# A nanobody against a C-type lectin domain

The target is a C-type lectin domain-containing protein from Otophysi, a group of fishes. Its binding site combines a helical face with a strand near the C-terminus, which pairs with the nanobody's CDR3 loop through backbone hydrogen bonds. All structures and binding effects here come from computation rather than measurement.

Target sequence: MSNEKKNWEESRQDCRNKGADLVIINSKEEQEFIGKQLGSSKAWIGLSDGDEEGKWKWVDDTPLTTEFWAKGEPNNVDEEDCAEILSLNGNFWNDHKCSHKEQWICEKRVSQ

Starting nanobody: EVQLVESGGGLVQPGRSLTLSCAASGFTISTNVMGWYRQAPGKQRELVAAIDGGGTRYADSVKGRFTISRDNAKNSIYLQMNSLRPEDTALYYCAALLIEGDVLVIYWGQGTQVTVSS

Predicted structure:
């Protein structure tokens, strides 16, 4: 197993190099589906407020609607925040400085 | 080289049934989490059902009406959809959750259309 972790931008680029992008989470069921595979790990998802602080957007430029933030999040301690999923005691999002290194989750549609 | 090929969609009347099929290639389904998503026009996609080694899971809106299953010999999953309603109208996608290196990747196919109307 590799120890590889990347910051949010590098993680996004890794997904894009594989023809994918960071995951977008639209429902409680999708949140739980992903969280079941994370175990106790953390991972970047495709949500950030880097373009305009306080305005969270998905990597497809759609605004955040359905939210799964942990209690007290986002706390906006840094100017550039990105979202990560945590799987402890359920599945919740936390905001973190985008330069931090984490694991990440891609999503991809395959051709037939 | 991962492929997911959905089939079995169509136009049906409310109250009827359909079975969707998804043939997977490029990986073995028996060791991976598999699922069905759907997306209605103008809506976000949603997970409908999932299956793994520990069991099955369903969205509340389909619980009791839809059943996910798998056939490891055919490397395929199925969605049995009973008591169909107009609100089940959507493009249905097969999905697979794979680990590639250290990265978790969700794959989905092109989808098969299900239309429920009188």
């Amino acid at each position: 197993m590799s120890n590889e972790k990347k910051n949010w931008e590098e993680s996004r680029q890794d997904c894009r190099n594989k023809g994918a992008d960071l995951v977008i989470i639209n429902s409680k069921e999708e949140q739980e589906f992903i969280g079941k595979q994370l175990g106790s790990s953390k991972a970047w998802i495709g949500l950030s407020d880097g373009d305009e602080e306080g305005k969270w957007k998905w990597v497809d430029d759609t605004p955040l609607t359905t939210e799964f933030w942990a209690k007290g999040e986002p706390n906006n301690v840094d100017e550039e925040d990105c979202a990560e999923i945590l799987s402890l005691n359920g599945n919740f999002w936390n905001d973190h400085k985008c330069s931090h290194k984490e694991q990440w989750i891609c999503e991809k549609r395959v051709s037939q | 080289e991962v492929q997911l090929v959905e089939s079995g969609g169509g136009l049906v009347q409310p109250g009827r049934s359909l079975t969707l099929s998804c043939a997977a290639s490029g990986f073995t389904i028996s060791t991976n989490v598999m699922g069905w998503y759907r997306q209605a026009p103008g809506k976000q996609r949603e997970l409908v059902a999932a299956i793994d080694g520990g069991g099955t899971r369903y969205a509340d809106s389909v619980k009791g009406r839809f059943t996910i299953s798998r056939d490891n010999a055919k490397n395929s999953i199925y969605l049995q959809m009973n008591s169909l309603r107009p609100e089940d109208t959507a493009l249905y996608y097969c999905a697979a959750l794979l680990i590639e290196g250290d990265v978790l990747v969700i794959y989905w196919g092109q989808g098969t259309q299900v239309t429920v109307s009188s």

Numbering is sequential along each chain, and mutations always refer to the binder. Each mutant is compared with the parent sequence, the best design so far.

## The CDR3 strand and CDR2

Compared with the parent sequence, does Val103Phe+Leu104Ile+Ile106Tyr improve binding?

Prediction: No, binding declines. The original residues lie along target Trp104 to Lys108. The mutant cannot be placed reliably; crowding by the aromatic rings is plausible, but no single mutation can be blamed.

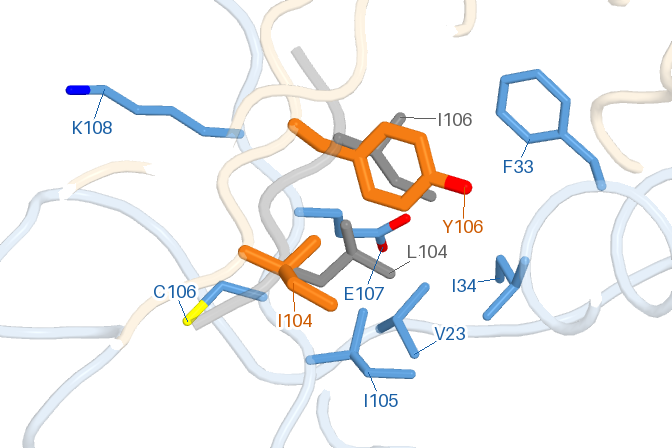
Ile106Tyr and Leu104Ile near target Ile34, Ile105 and Glu107, with old side chains gray, new ones orange and target residues blue. The close-ups each come from a single predicted structure, whose polar contacts are dashed; the text goes by what most predictions agree on, which may be fewer bonds.

Suppose you might order Ala59His+Leu104Ile+Ile106Tyr. Does it bind better or worse than the parent sequence?

Prediction: Neither, it is about the same. The binder shifts, and the backbone bonds of its residue 106 move from target Cys106 and Lys108 to Lys108 and Val110. Binder Ile104 gains target Phe33, while position 59 loses target Glu29. Sliding may accommodate the tyrosine.

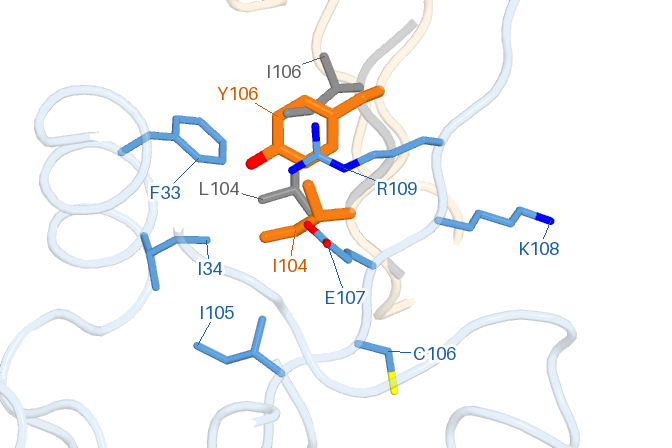
Leu104Ile and Ile106Tyr beside target Phe33, Glu107 and Arg109.

## CDR1 and the CDR3 loop

Could Met34Trp give the binder a tighter hold?

Prediction: No, the hold stays similar. Either side chain at this CDR1 position only grazes target Phe33, so the larger ring apparently adds little.

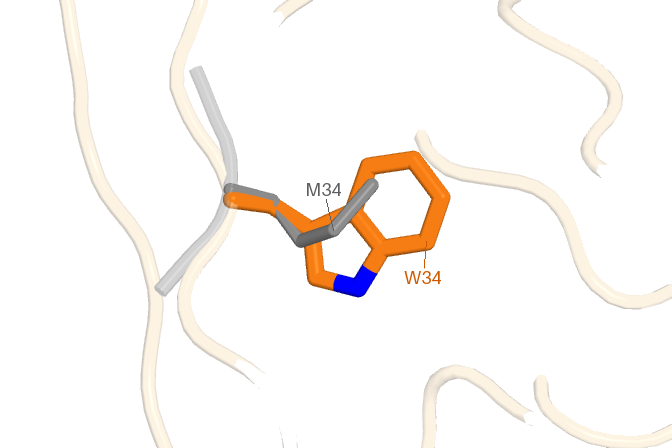
Met34Trp, with no target residue near enough to be drawn.

Does Asp102Leu make this a better binder?

Prediction: No, a worse one. This CDR3 residue trades packing against target Ser2 for a backbone hydrogen bond with target Met1. A bulky hydrophobic group may suit this polar edge poorly.

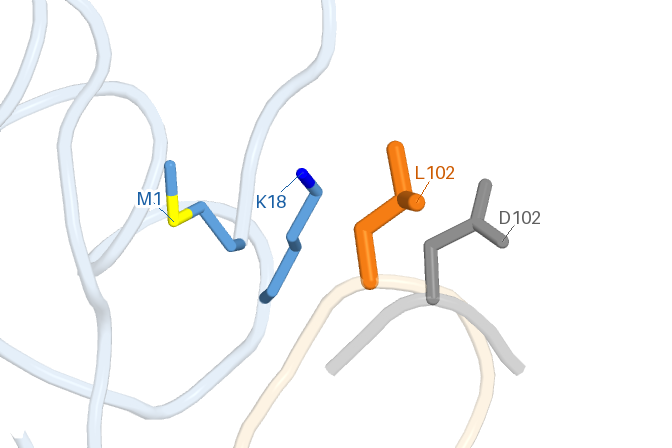
Asp102Leu near target Met1 and Lys18.

Relative to the parent sequence, does Leu97Trp improve binding?

Prediction: No, binding is on a par. The CDR3 leucine touches target Phe33 and Gln37, whereas tryptophan keeps only Phe33. A new contact between binder Arg57 and target Glu29 may compensate.

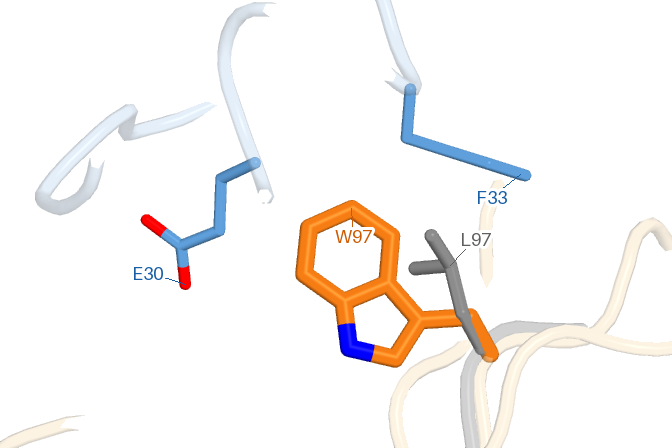
Leu97Trp beside target Glu30 and Phe33.

If you order Ala59Arg+Asp102Lys+Val103Trp, should you expect better or worse binding?

Prediction: Much worse; binding drops sharply. The original residues touch target Glu29, Ser2, Trp104 and Cys106. The mutant has no dependable pose, so the effects of added positive charge and bulk cannot be separated.

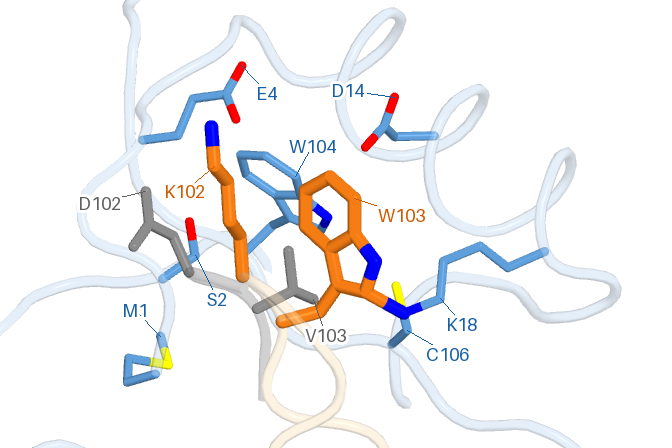
Val103Trp and Asp102Lys near target Ser2, Lys18 and Trp104.

Could Val105Lys tighten the hold on the target?

Prediction: No, it loosens it. Valine in the CDR3 strand rests against target Cys106. Lysine instead lies beside target Lys108, suggesting that charge repulsion replaces a useful nonpolar contact.

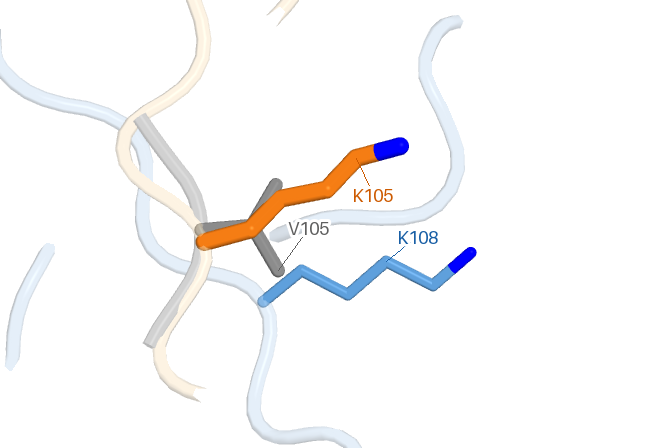
Val105Lys beside target Lys108.

Does Arg57Lys+Asp102Leu+Leu104Tyr make a better binder?

Prediction: No, a worse one. In the parent sequence, CDR2 Arg57 forms a salt bridge with target Glu32, and the other two residues touch target Ser2 and Ile105. The mutant's contacts are uncertain. Asp102Leu, unfavorable alone, may contribute.

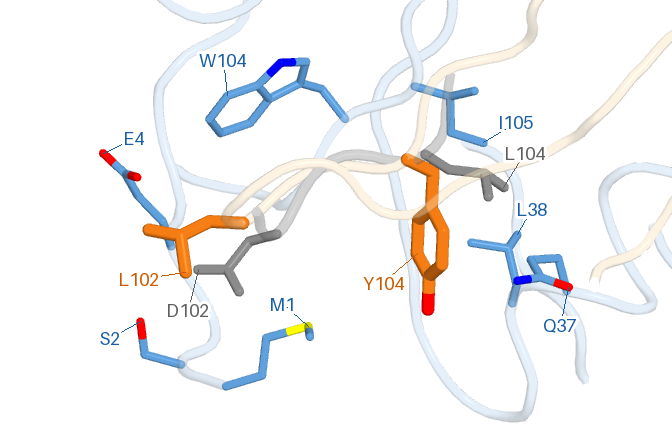
Leu104Tyr and Asp102Leu near target Ser2, Gln37 and Ile105.

## Side chains along the paired strands

Compared with the parent sequence, does Val103Met improve binding?

Prediction: No, binding declines. Valine sits against target Trp104 and Cys106, while methionine meets Cys106 and Lys108. The binder shifts and its Asp52 loses a salt bridge to target Lys36, suggesting that the longer side chain fits poorly.

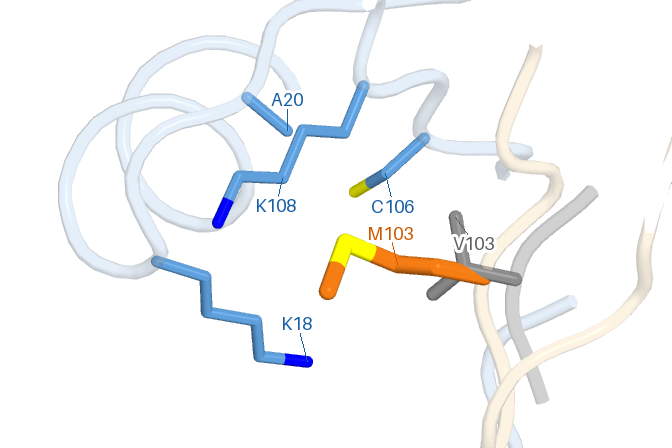
Val103Met near target Lys18, Cys106 and Lys108.

You are considering ordering Tyr107Phe. Does it bind better or worse?

Prediction: Much better; binding improves greatly, and this becomes the parent sequence. Both rings, at the end of CDR3, lie against target Lys108 and Val110. Elsewhere, binder Asp102 gains a backbone bond with target Ser2, and binder Leu104 reaches target Met1. The local contacts do not explain why removing a hydroxyl helps so much.

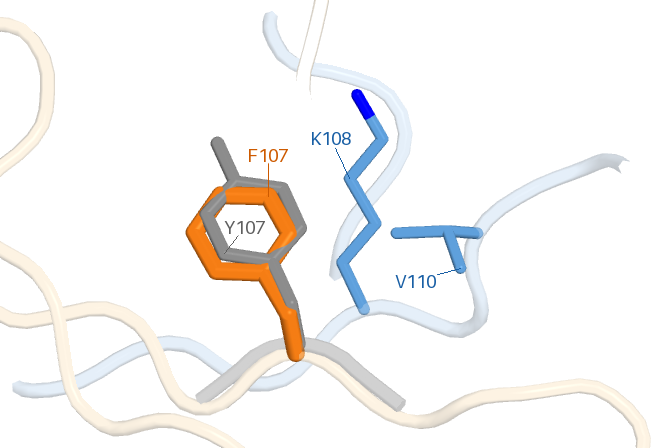
Tyr107Phe beside target Lys108 and Val110.

Could Val103Asp give a tighter hold?

Prediction: No, a far looser one. Aspartate keeps valine's contact with target Trp104, adding a hydrogen bond there and a salt bridge to target Lys18. However, it approaches target Asp14, while binder Asp102 nears target Glu4. Repulsion and the cost of burying charge probably outweigh the new bonds.

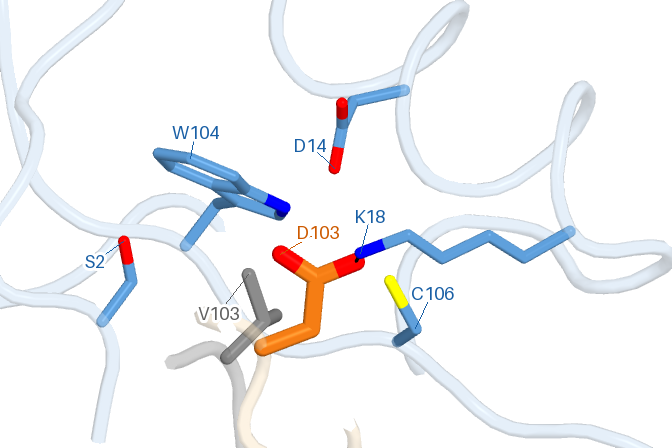
Val103Asp among target Asp14, Lys18 and Trp104.

Does Ile106Leu make this a better binder?

Prediction: Yes, it does, and it is carried forward. Leucine keeps the backbone bonds to target Cys106 and Lys108 and the packing against Glu107. Contact with target Ile34 passes to binder Leu97, so the different branching may let neighboring side chains settle better.

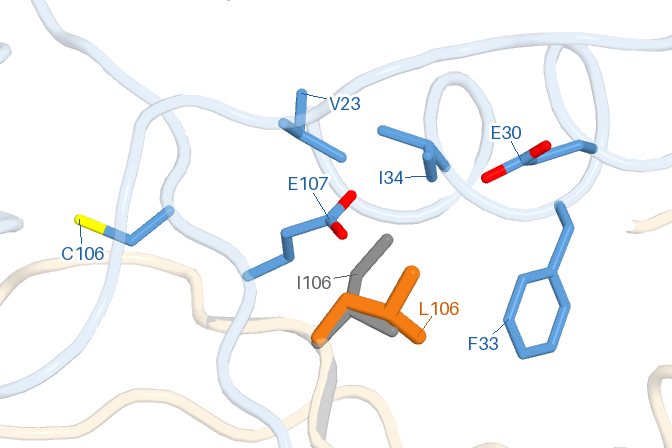
Ile106Leu near target Ile34, Cys106 and Glu107.

Against this parent sequence, does Leu106Asp improve binding?

Prediction: No, binding declines steeply. The binder adopts a different pose, with this residue's backbone bonds moving to target Lys108 and Val110. Aspartate lies near target Glu30 and Glu107, which likely repel it where they tolerate neutral leucine.

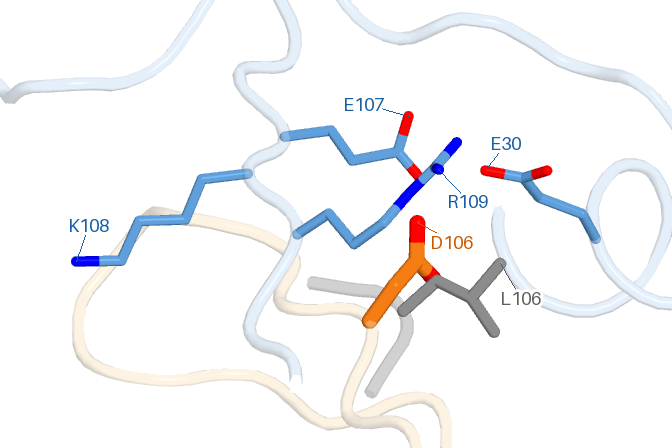
Leu106Asp near target Glu30, Glu107 and Arg109.

Before you order Leu104Asn, is it likely to bind better or worse?

Prediction: Worse; binding drops. Leucine touches target Met1, Gln37 and Ile105. Asparagine keeps only Ile105 and the backbone bond to target Cys106, suggesting that hydrophobic surface matters here alongside strand pairing.

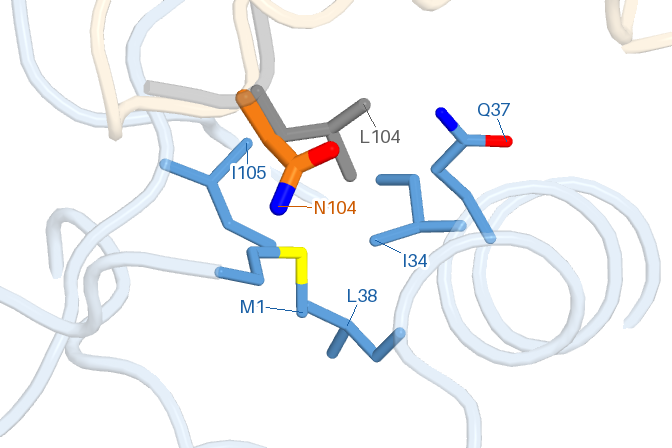
Leu104Asn among target Met1, Gln37 and Ile105.

## The helical face and the CDR3 turn

Could Ala59His alone tighten the hold?

Prediction: No, the hold stays similar. Both residues at this CDR2 position touch target Glu29, and the histidine ring finds no additional partner.

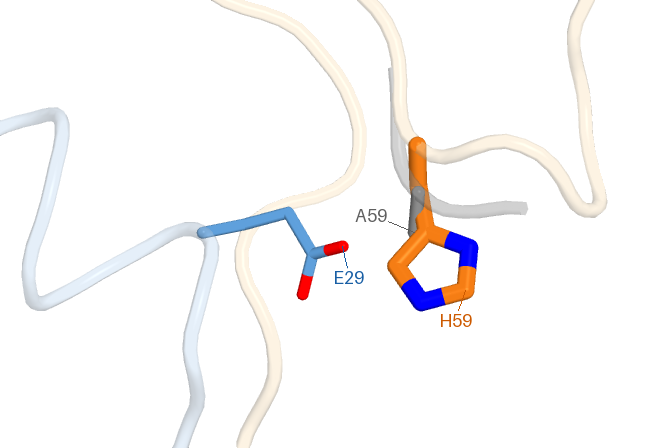
Ala59His beside target Glu29.

Does Ala50Val make a better binder?

Prediction: No, it is essentially no different. Either CDR2 side chain rests on target Phe33. Binder Leu106 now reaches that ring too, without evident benefit.

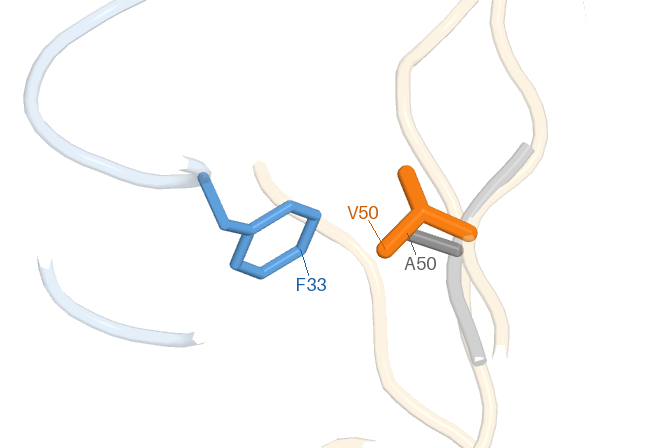
Ala50Val beside target Phe33.

Compared with the parent sequence, does Asp102Gly+Val103Ala+Phe107Tyr improve binding?

Prediction: Yes, binding improves, and all three mutations are kept. Binder Gly102 still bonds to target Ser2 and adds a backbone bond with target Trp104, which alanine touches as valine does. The restored tyrosine retains target Lys108 and Val110, and binder Val33 gains a hydrogen bond with target Gln37. Smaller residues may let the strand pairing extend, though no mutation can be credited alone.

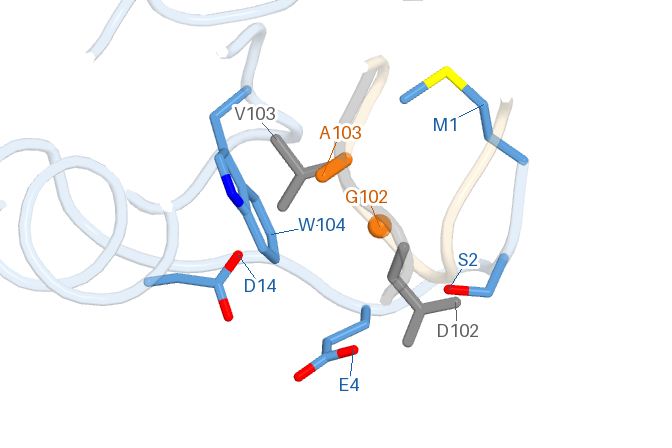
Asp102Gly and Val103Ala near target Ser2, Asp14 and Trp104.

## The whole interface

The best design overall is the starting nanobody with Asp102Gly+Val103Ala+Ile106Leu, and it is predicted to bind far better than the start.

Final sequence: EVQLVESGGGLVQPGRSLTLSCAASGFTISTNVMGWYRQAPGKQRELVAAIDGGGTRYADSVKGRFTISRDNAKNSIYLQMNSLRPEDTALYYCAALLIEGGALVLYWGQGTQVTVSS

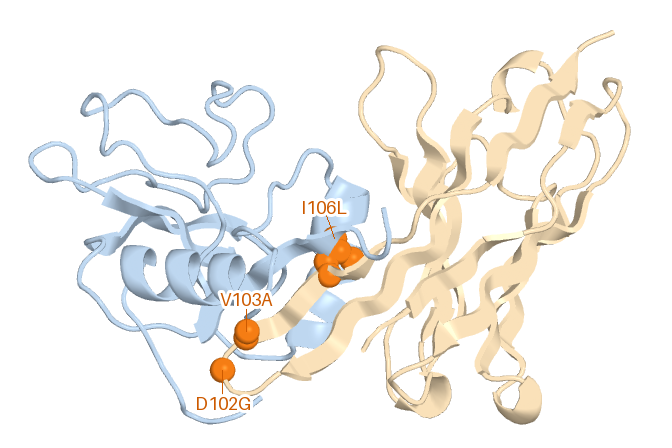
The final complex, with the target pale blue, the binder pale orange and side chains that differ from the start as orange spheres.

The predictions favor a binder whose residues 102 to 108 pair with the target backbone from Trp104 to Val110. Along the binder's strand, they favor small residues at 102 and 103 (glycine and alanine, tested together), nonpolar leucine at 104 and valine at 105, leucine at 106, and an aromatic ring at 107. Phenylalanine beats tyrosine there as a single mutation, but is untested beside the smaller turn residues.

On the helical face, the modelled binder surrounds target Phe33 with Val33, Tyr37, Leu47, Ala50 and Leu97. Its Arg45 forms salt bridges with target Glu30 and Glu107, its Asp52 with target Lys36, and its Arg57 with target Glu32. Enlarging binder residue 34, 50, 59 or 97 brings no predicted gain in the mutants tried.

The predictions argue against leucine at binder position 102, a long side chain or aspartate at 103, asparagine at 104, lysine at 105 and aspartate at 106. Above all, they favor keeping the paired strand compact and uncharged.